Interviewer: The target is a thioredoxin family protein from Flavobacterium, possibly a single domain of it: MRRSVTAALIAALALTACTSQQIMPLRGGTPIAMDKRAVIQEPQKPAETFLLGLKTKSDLEAAPYDSWFKPGEEAYKSNPSVITLLRNAPQDYQISIFMGTWCDDSKAQVPNFYKILGEIDFDLSKVKLITMDREKKTPENFEEGLNITNVPTFIFYKNGKELHRIVESPVETLEADMLKIISEEPYKHTYQN

The starting minibinder is: QFSHLSKKEKEELFEIVVELMKMLKKMLKEVKKKGKSKETEKIEKIIYAGFRALIKIGEELMQ

Computed backbone of the complex, before any changes:
């Protein structure tokens, strides 16, 4: 039986569509003798329709983000065997979550991740939730030096040092990838090679 | 390493290791509070060994 997996989904690369609002930089050729300095920008970005900066789980549980956060968290079915291992693991690590509340991949993964954290009884005071704009920036520059190329990104730290990160989507499952990371087994995220 | 144990024996061992690790985590809190760095390192090593044992037993229990 032949595999049809040769279909390169590269053309469907727009699946990384956690971006792209079109901005029209120019309006028509008005003569320069007019005082229209060709202030040609027309802002398209609704700057206030997403969370930005350091937030908490409670911010995702409030309207309007609760409309996808709560159902997503409730619906996720984690692997019970992996959860048991994670719950009994040393929990001497900290986690930074970089996401965009505008990003479909973030809306799909972040609720699942919080479900897992709840199931393993993880201390949420050791979690930083960092919400970014569509250019993956924060006003406080939380992303500086961290090379956040995709959202969501889940970075795991031990003693202030990064162990590994899950970038955008897990290789296997969120909980399985977590187990490898905190066990310090070899791990490469989806965009590593 | 655990392959000679029955499924029930592996389940019992798993629970024993879990309970031992709970006790070790409580001890770790206490020795850290007292600043006993040698005991802290010893207990941490034992906790990580227990965790690796749980992983191995769990893998063998999964069919």
């Amino acid at each position: 039986m032949r595999r049809s997996v040769t279909a390169a989904l590269i053309a469907a690369l727009a699946l990384t569509a956690c971006t792209s609002q079109q901005i029209m930089p120019l309006r028509g050729g008005t003569p320069i003798a007019m005082d229209k300095r060709a202030v040609i920008q027309e802002p398209q970005k609704p700057a206030e329709t997403f969370l930005l900066g350091l937030k908490t789980k409670s911010d995702l549980e409030a309207a309007p983000y609760d409309s996808w956060f709560k159902p997503g968290e409730e619906a996720y079915k984690s692997n019970p065997s992996v959860i048991t291992l994670l719950r009994n693991a040393p929990q001497d690590y900290q986690i930074s979550i970089f996401m965009g509340t505008w990003c479909d991949d973030s809306k799909a993964q972040v609720p699942n991740f919080y479900k897992i954290l709840g199931e393993i009884d993880f201390d949420l005071s050791k979690v930083k939730l960092i919400t970014m704009d569509r250019e993956k920036k924060t006003p406080e520059n939380f992303e500086e030096g961290l090379n956040i190329t995709n959202v969501p990104t889940f970075i795991f730290y031990k003693n202030g040092k990064e162990l590994h990160r899950i970038v955008e989507s897990p290789v296997e499952t969120l909980e399985a990838d977590m187990l490898k990371i905190i066990s310090e087994e070899p791990y490469k995220h989806t965009y590593q090679n | 390493q655990f392959s000679h144990l029955s499924k029930k024996e592996k389940e019992e061992l798993f629970e024993i290791v879990v309970e031992l690790m709970k006790m070790l985590k409580k001890m770790l809190k206490e020795v850290k509070k007292k600043g006993k760095s040698k005991e802290t390192e010893k207990i941490e090593k034992i906790i990580y060994a227990g965790f690796r044992a749980l992983i191995k037993i769990g893998e063998e229990l999964m069919q």

Designer: Every structure here, and every gain, loss or lack of effect, is a computational estimate rather than a measurement.

Interviewer: What happens with tryptophan in place of Phe51 and phenylalanine in place of Arg52, on the binder's second helix?

Designer: The modelled interface improves, and this mutant becomes the incumbent. Phe51 rests against the target's Ala89, Pro90, Leu179 and Ser183. The larger tryptophan keeps those, reaches Asn88 and Ile182, and hydrogen-bonds to the Leu85 backbone, which phenylalanine's ring cannot do. Phe52 packs against the target's Ser183, which arginine only grazes. Either substitution could be responsible.

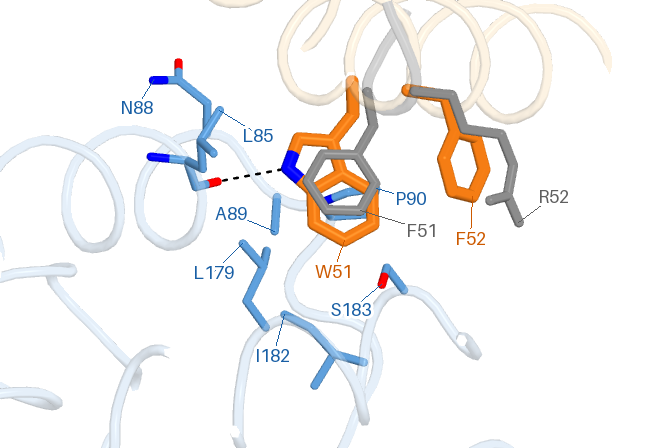
Trp51 and Phe52 near the target's Leu85, Pro90 and Ser183, with old side chains gray, new ones orange and target residues blue. Each close-up shows one of several predicted models, with close polar atoms joined by dashes; the text counts only contacts that most of the models share.

Interviewer: And asparagine in place of Tyr48, with valine in place of Trp51?

Designer: The modelled interface deteriorates sharply, leaving no reliable pose. In the incumbent, Tyr48 lies against the target's Pro90 and Asp92 and hydrogen-bonds to Asp92 and Lys158. Asparagine is probably too short to do the same, and valine offers little of tryptophan's surface.

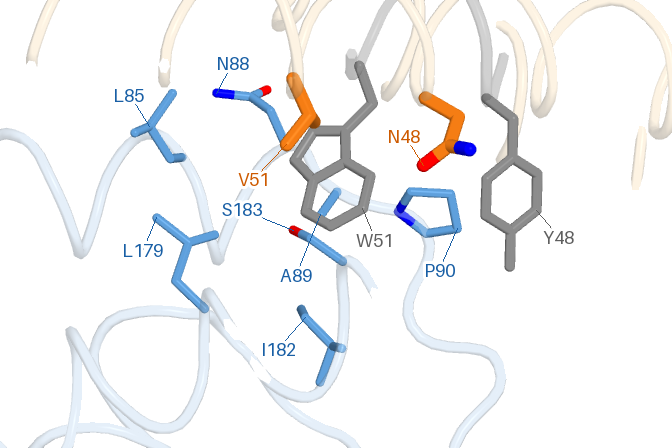
Asn48 and Val51, with the target's Leu85, Pro90 and Leu179.

Interviewer: What about isoleucine in place of Phe14, on the first helix, and lysine in place of Tyr48?

Designer: That is expected to reduce affinity greatly, and the binder cannot be placed with confidence. Phe14 covers Thr84 and Leu85 on a target helix, and isoleucine may cover them less well. Lysine could pair with the target's Asp92, but it lacks a ring and brings positive charge near Lys158. Their effects cannot be separated.

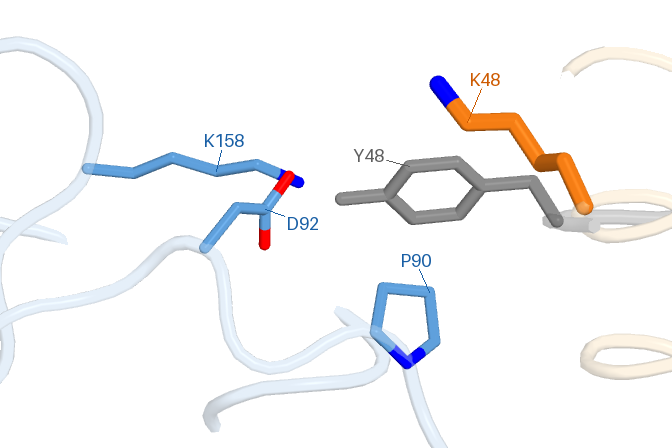
Lysine in place of Tyr48, with the target's Pro90, Asp92 and Lys158.

Interviewer: Suppose the only substitution is phenylalanine in place of Lys25, on the first helix.

Designer: The modelled interface deteriorates badly, with no trustworthy pose. Lys25 hydrogen-bonds to the backbone of the target's Asn88. Phenylalanine's side chain cannot donate that bond, which this arrangement of the binder seems to need.

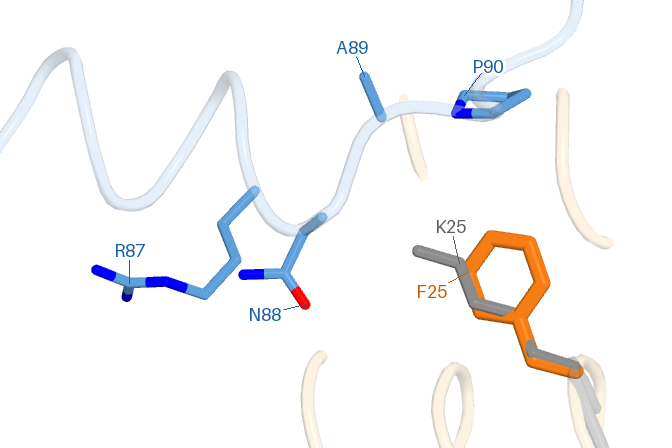
Phe25 laid onto the earlier design's pose, by the target's Arg87 to Pro90.

Interviewer: How does asparagine fare in place of both Tyr48 and Trp51?

Designer: A large drop in affinity is expected, again without a dependable pose. Asparagine can form hydrogen bonds, but presumably cannot replace the broad rings that meet the target's Pro90 and its neighbours.

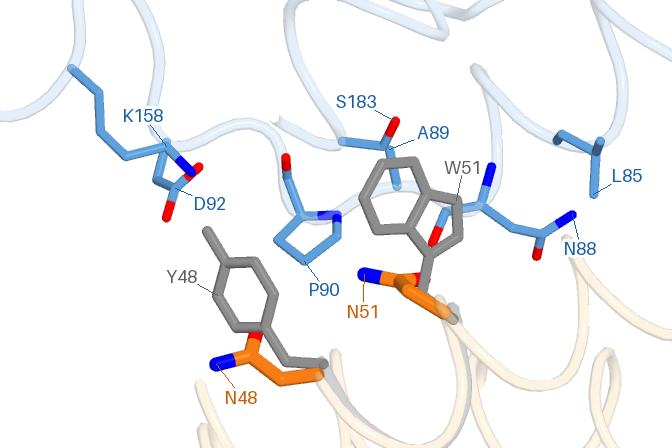
Asn48 and Asn51 laid onto the earlier design's pose, with the target's Leu85, Pro90 and Asp92.

Interviewer: What does leucine in place of Ile47 do, on the second helix?

Designer: It is expected to enhance affinity, so it joins Trp51 and Phe52 in the incumbent. Leucine actually has less contact with the target's Pro90 than isoleucine does. The gains lie elsewhere: the binder's Lys25 adds a hydrogen bond to the target's Arg87 backbone, and its Ile55 settles against Leu85. Leucine suits helices and may let the binder seat better, though that is an inference.

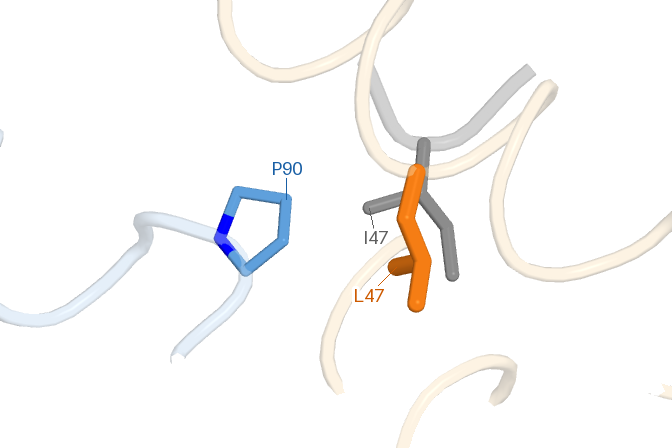
Leucine in place of Ile47, beside the target's Pro90.

Interviewer: And phenylalanine in place of Tyr48?

Designer: The modelled interface deteriorates severely, and no convincing pose emerges. Only the hydroxyl is removed, which points to tyrosine's hydrogen bonds with the target's Asp92 and Lys158 as important.

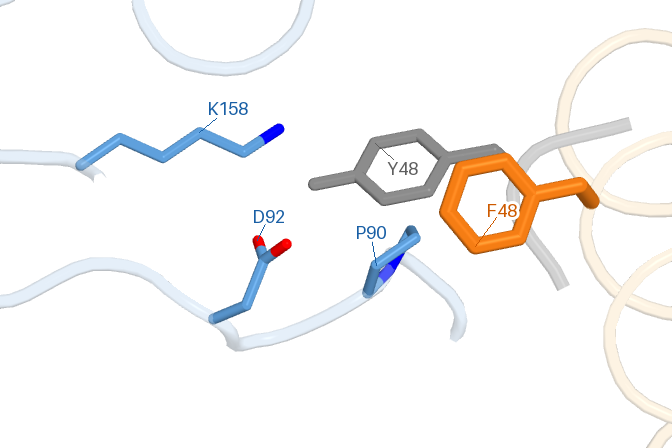
Phenylalanine in place of Tyr48, with the target's Pro90, Asp92 and Lys158.

Interviewer: What about methionine in place of Leu47, plus alanine in place of Glu59, further along that helix?

Designer: The modelled interface is about as good as before, so the incumbent stays. Methionine restores packing against the target's Pro90. Alanine removes a negative charge near the target's Glu185 but makes no lasting contact. Meanwhile, the binder's Lys25 loses its bonds to the target's Asn88 and Ala89 backbone, so gains and losses may cancel.

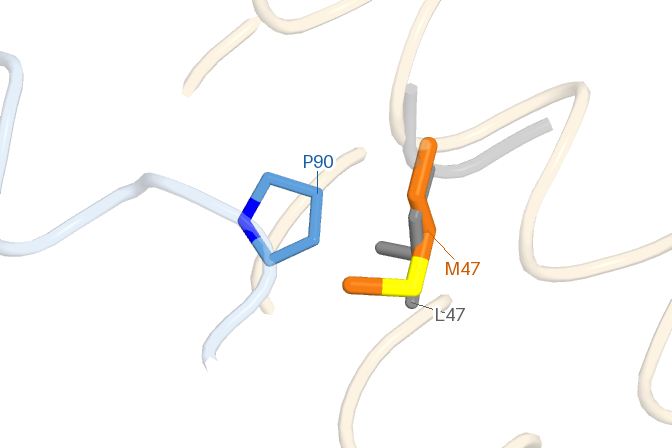
Methionine in place of Leu47, beside the target's Pro90.

Interviewer: What does phenylalanine in place of Lys25 do now that Leu47 is present?

Designer: It is again expected to reduce affinity steeply, and the pose is uncertain. Here Lys25 bonds to the target backbone at Arg87, Asn88 and Ala89, where a helix gives way to a loop. Exposed carbonyls at a helix end suit lysine's positive amino group, and a nonpolar ring cannot stand in for it.

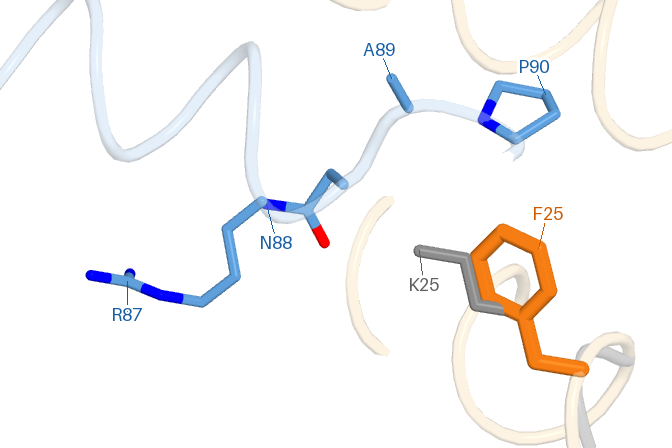
Phe25 laid onto the earlier design's pose, near the target's Arg87, Asn88 and Ala89.

Interviewer: And tyrosine in place of Val18, with isoleucine in place of Lys25, both on the first helix?

Designer: The modelled interface deteriorates greatly, with no credible placement. Val18 sits against the target's Asn88, where tyrosine might be too bulky, and isoleucine cannot make lysine's backbone bonds. Losing lysine could be enough, so this says little about tyrosine.

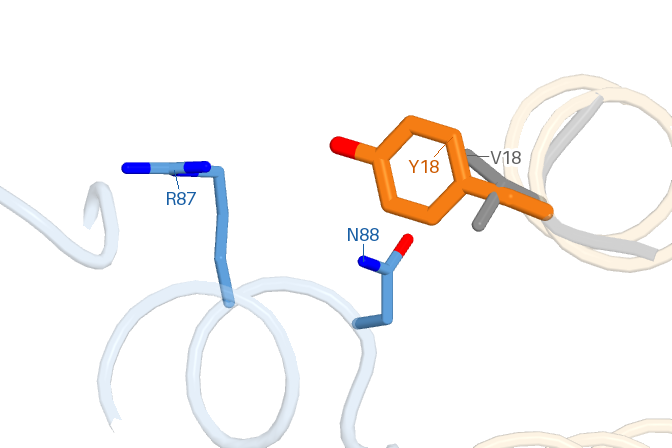
Tyr18 laid onto the earlier design's pose, beside the target's Arg87 and Asn88.

Interviewer: How about arginine in place of Lys25 and glycine in place of Phe52?

Designer: This mutant is expected to reduce affinity. Arginine keeps the charge but merely brushes the target's Asn88, without lysine's hydrogen bonds. Glycine gives up the packing on the target's Ser183 and may loosen the helix, and the binder's Ile55 comes off Leu85. Both substitutions plausibly contribute.

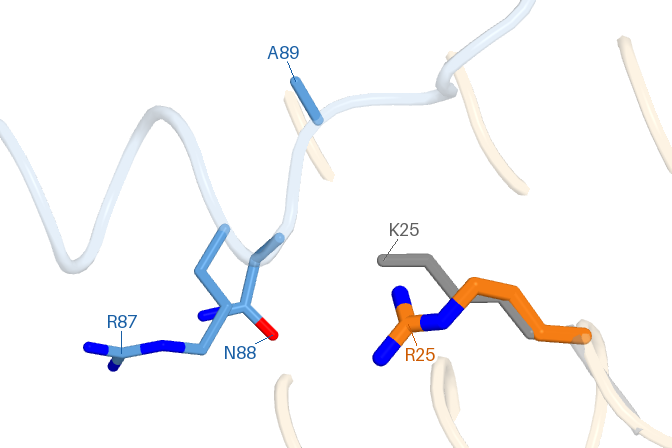
Arginine in place of Lys25, with the target's Arg87, Asn88 and Ala89.

Interviewer: What comes of glutamine in place of Lys25 and tyrosine in place of Trp51?

Designer: The modelled interface deteriorates markedly, and no pose is reliable. Glutamine is shorter than lysine and uncharged, so it may hold the target backbone poorly. Tyrosine is aromatic but may miss tryptophan's bond to the target's Leu85. Neither can be singled out.

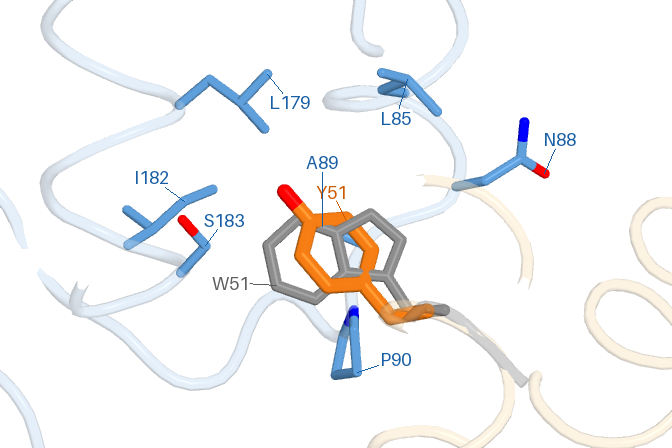
Tyr51 laid onto the earlier design's pose, with the target's Leu85, Pro90 and Leu179.

Interviewer: And valine in place of Ile55, on the second helix?

Designer: Affinity is expected to fall a long way. Isoleucine packs against the target's Leu85, whereas valine, a carbon smaller, only skims Leu85, Leu179 and Glu185. The binder's Met62 gains contact with Ser81, but its Lys25 loses the bonds to Arg87 and Ala89. Underfilling this spot seems to unsettle distant contacts too.

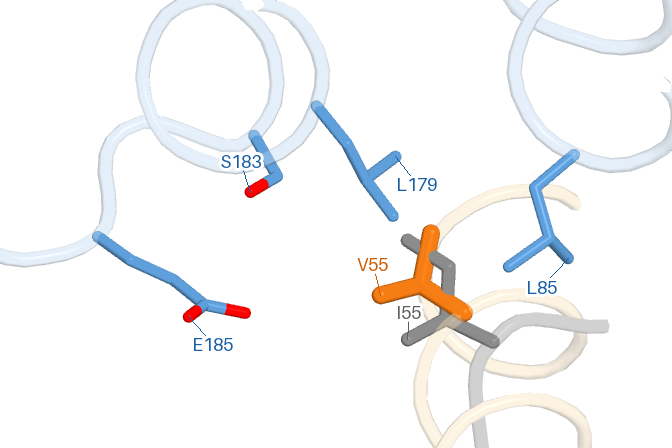
Valine in place of Ile55, with the target's Leu85, Leu179, Ser183 and Glu185.

Interviewer: What about phenylalanine in place of Lys25 together with tyrosine in place of Glu59?

Designer: The modelled interface improves greatly, making this the new incumbent. Glu59 sits near the like-charged Glu185 of the target. Tyrosine instead packs against Val82, Ala176 and Leu179 and hydrogen-bonds to Glu172, suiting a nonpolar patch with an acidic edge. Phe25 has no steady target contact.

The pose also shifts. The binder's Phe14 gains the target's Ser81, Met21 gains Leu85, and Val18 moves from Asn88 to Thr84. Tyr48 loses its bond to Lys158, and Trp51 its bond to Leu85. Since Phe25 alone is so damaging, Tyr59 probably drives the gain and makes lysine dispensable, although no mutant tests it alone. The neutral result with Ala59 suggests that removing the charge is not the whole explanation.

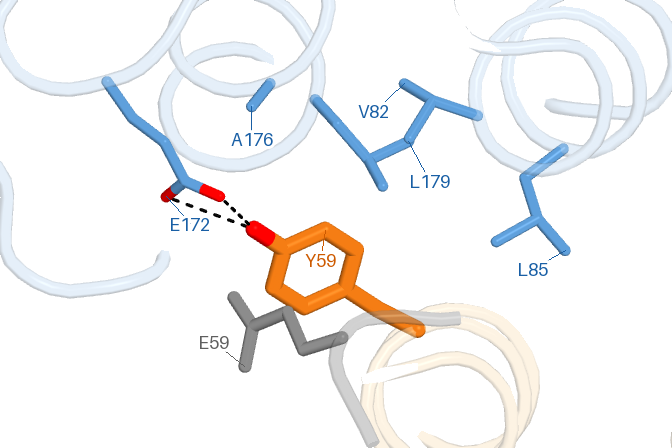
Tyrosine in place of Glu59, with the old binder laid onto the new pose, near the target's Val82, Glu172, Ala176 and Leu179.

Interviewer: In that shifted pose, what does phenylalanine in place of Tyr48 do?

Designer: It is expected to reduce affinity sharply. The ring still lies against the target's Pro90 and Asp92, but the hydrogen bond to Asp92 is gone. That is strong evidence for the hydroxyl's role.

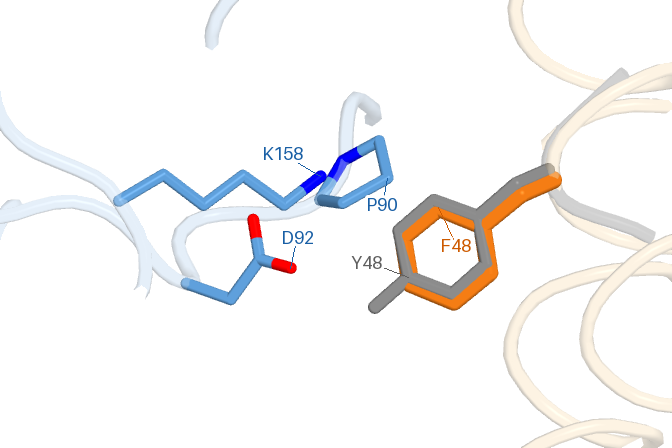
Phe48 in place of tyrosine, beside the target's Pro90, Asp92 and Lys158.

Interviewer: And aspartate in place of Glu15, on the first helix, along with phenylalanine in place of Tyr48?

Designer: The modelled interface deteriorates heavily, and the pose becomes unreliable. Glu15 has no persistent target contact, so the contacts say nothing about aspartate. The missing bond from Tyr48 to the target's Asp92 is the likelier cause.

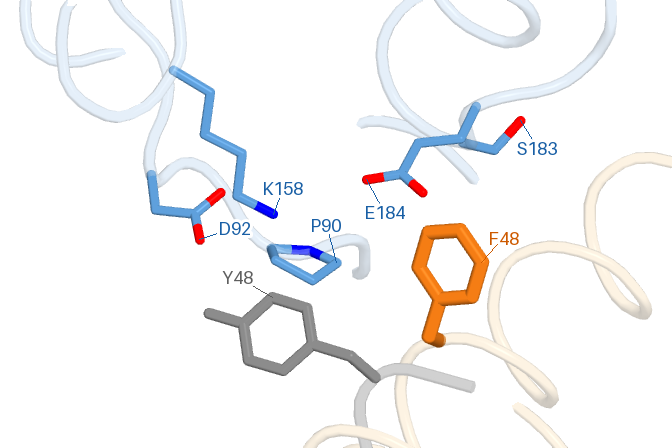
Phe48 laid onto the earlier design's pose, with the target's Pro90, Asp92 and Lys158.

Interviewer: Which design is best overall?

Designer: The incumbent carrying Phe25, Leu47, Trp51, Phe52 and Tyr59. Its modelled interface is confident and far better than the starting one: QFSHLSKKEKEELFEIVVELMKMLFKMLKEVKKKGKSKETEKIEKILYAGWFALIKIGYELMQ

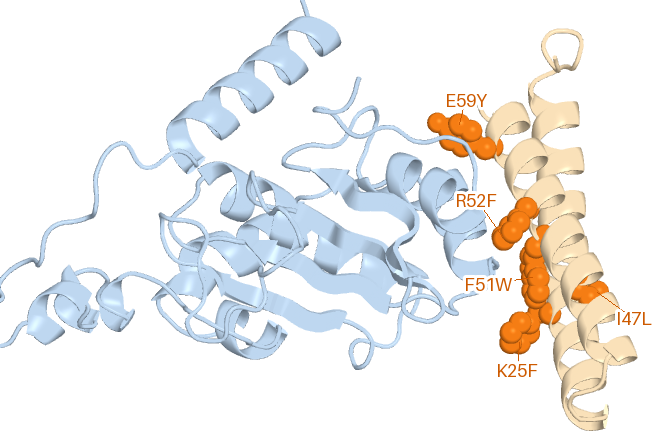
The final complex, with the target pale blue, the binder pale orange and side chains that differ from the start as orange spheres.

Interviewer: So what does this target want from a binder?

Designer: The predictions favor aromatic side chains that also hydrogen-bond, along the binder's second helix. Position 48 wants tyrosine, with its ring on the target's Pro90 and its hydroxyl bonded to Asp92. Tyrosine at 59 covers the target's Val82, Ala176 and Leu179 while reaching Glu172. Tryptophan at 51 lies on Pro90 and, in the final pose, bonds to the Asn88 backbone.

Nonpolar packing supports these. Ile55 meets the target's Ala89, Leu179 and Ser183, Phe52 meets Ser183 and Glu184, and leucine is preferred to isoleucine at 47. From the first helix, Phe14, Val18 and Met21 cover the target's surface between Ser81 and Ala89.

The predictions argue against losing the hydroxyl at 48 or shortening Ile55 and, less directly, against small residues at 51, glycine at 52 or an acid at 59. Lys25 is worth keeping while the pose depends on its bonds to the target backbone, and its replacement is favored only in the company of Tyr59.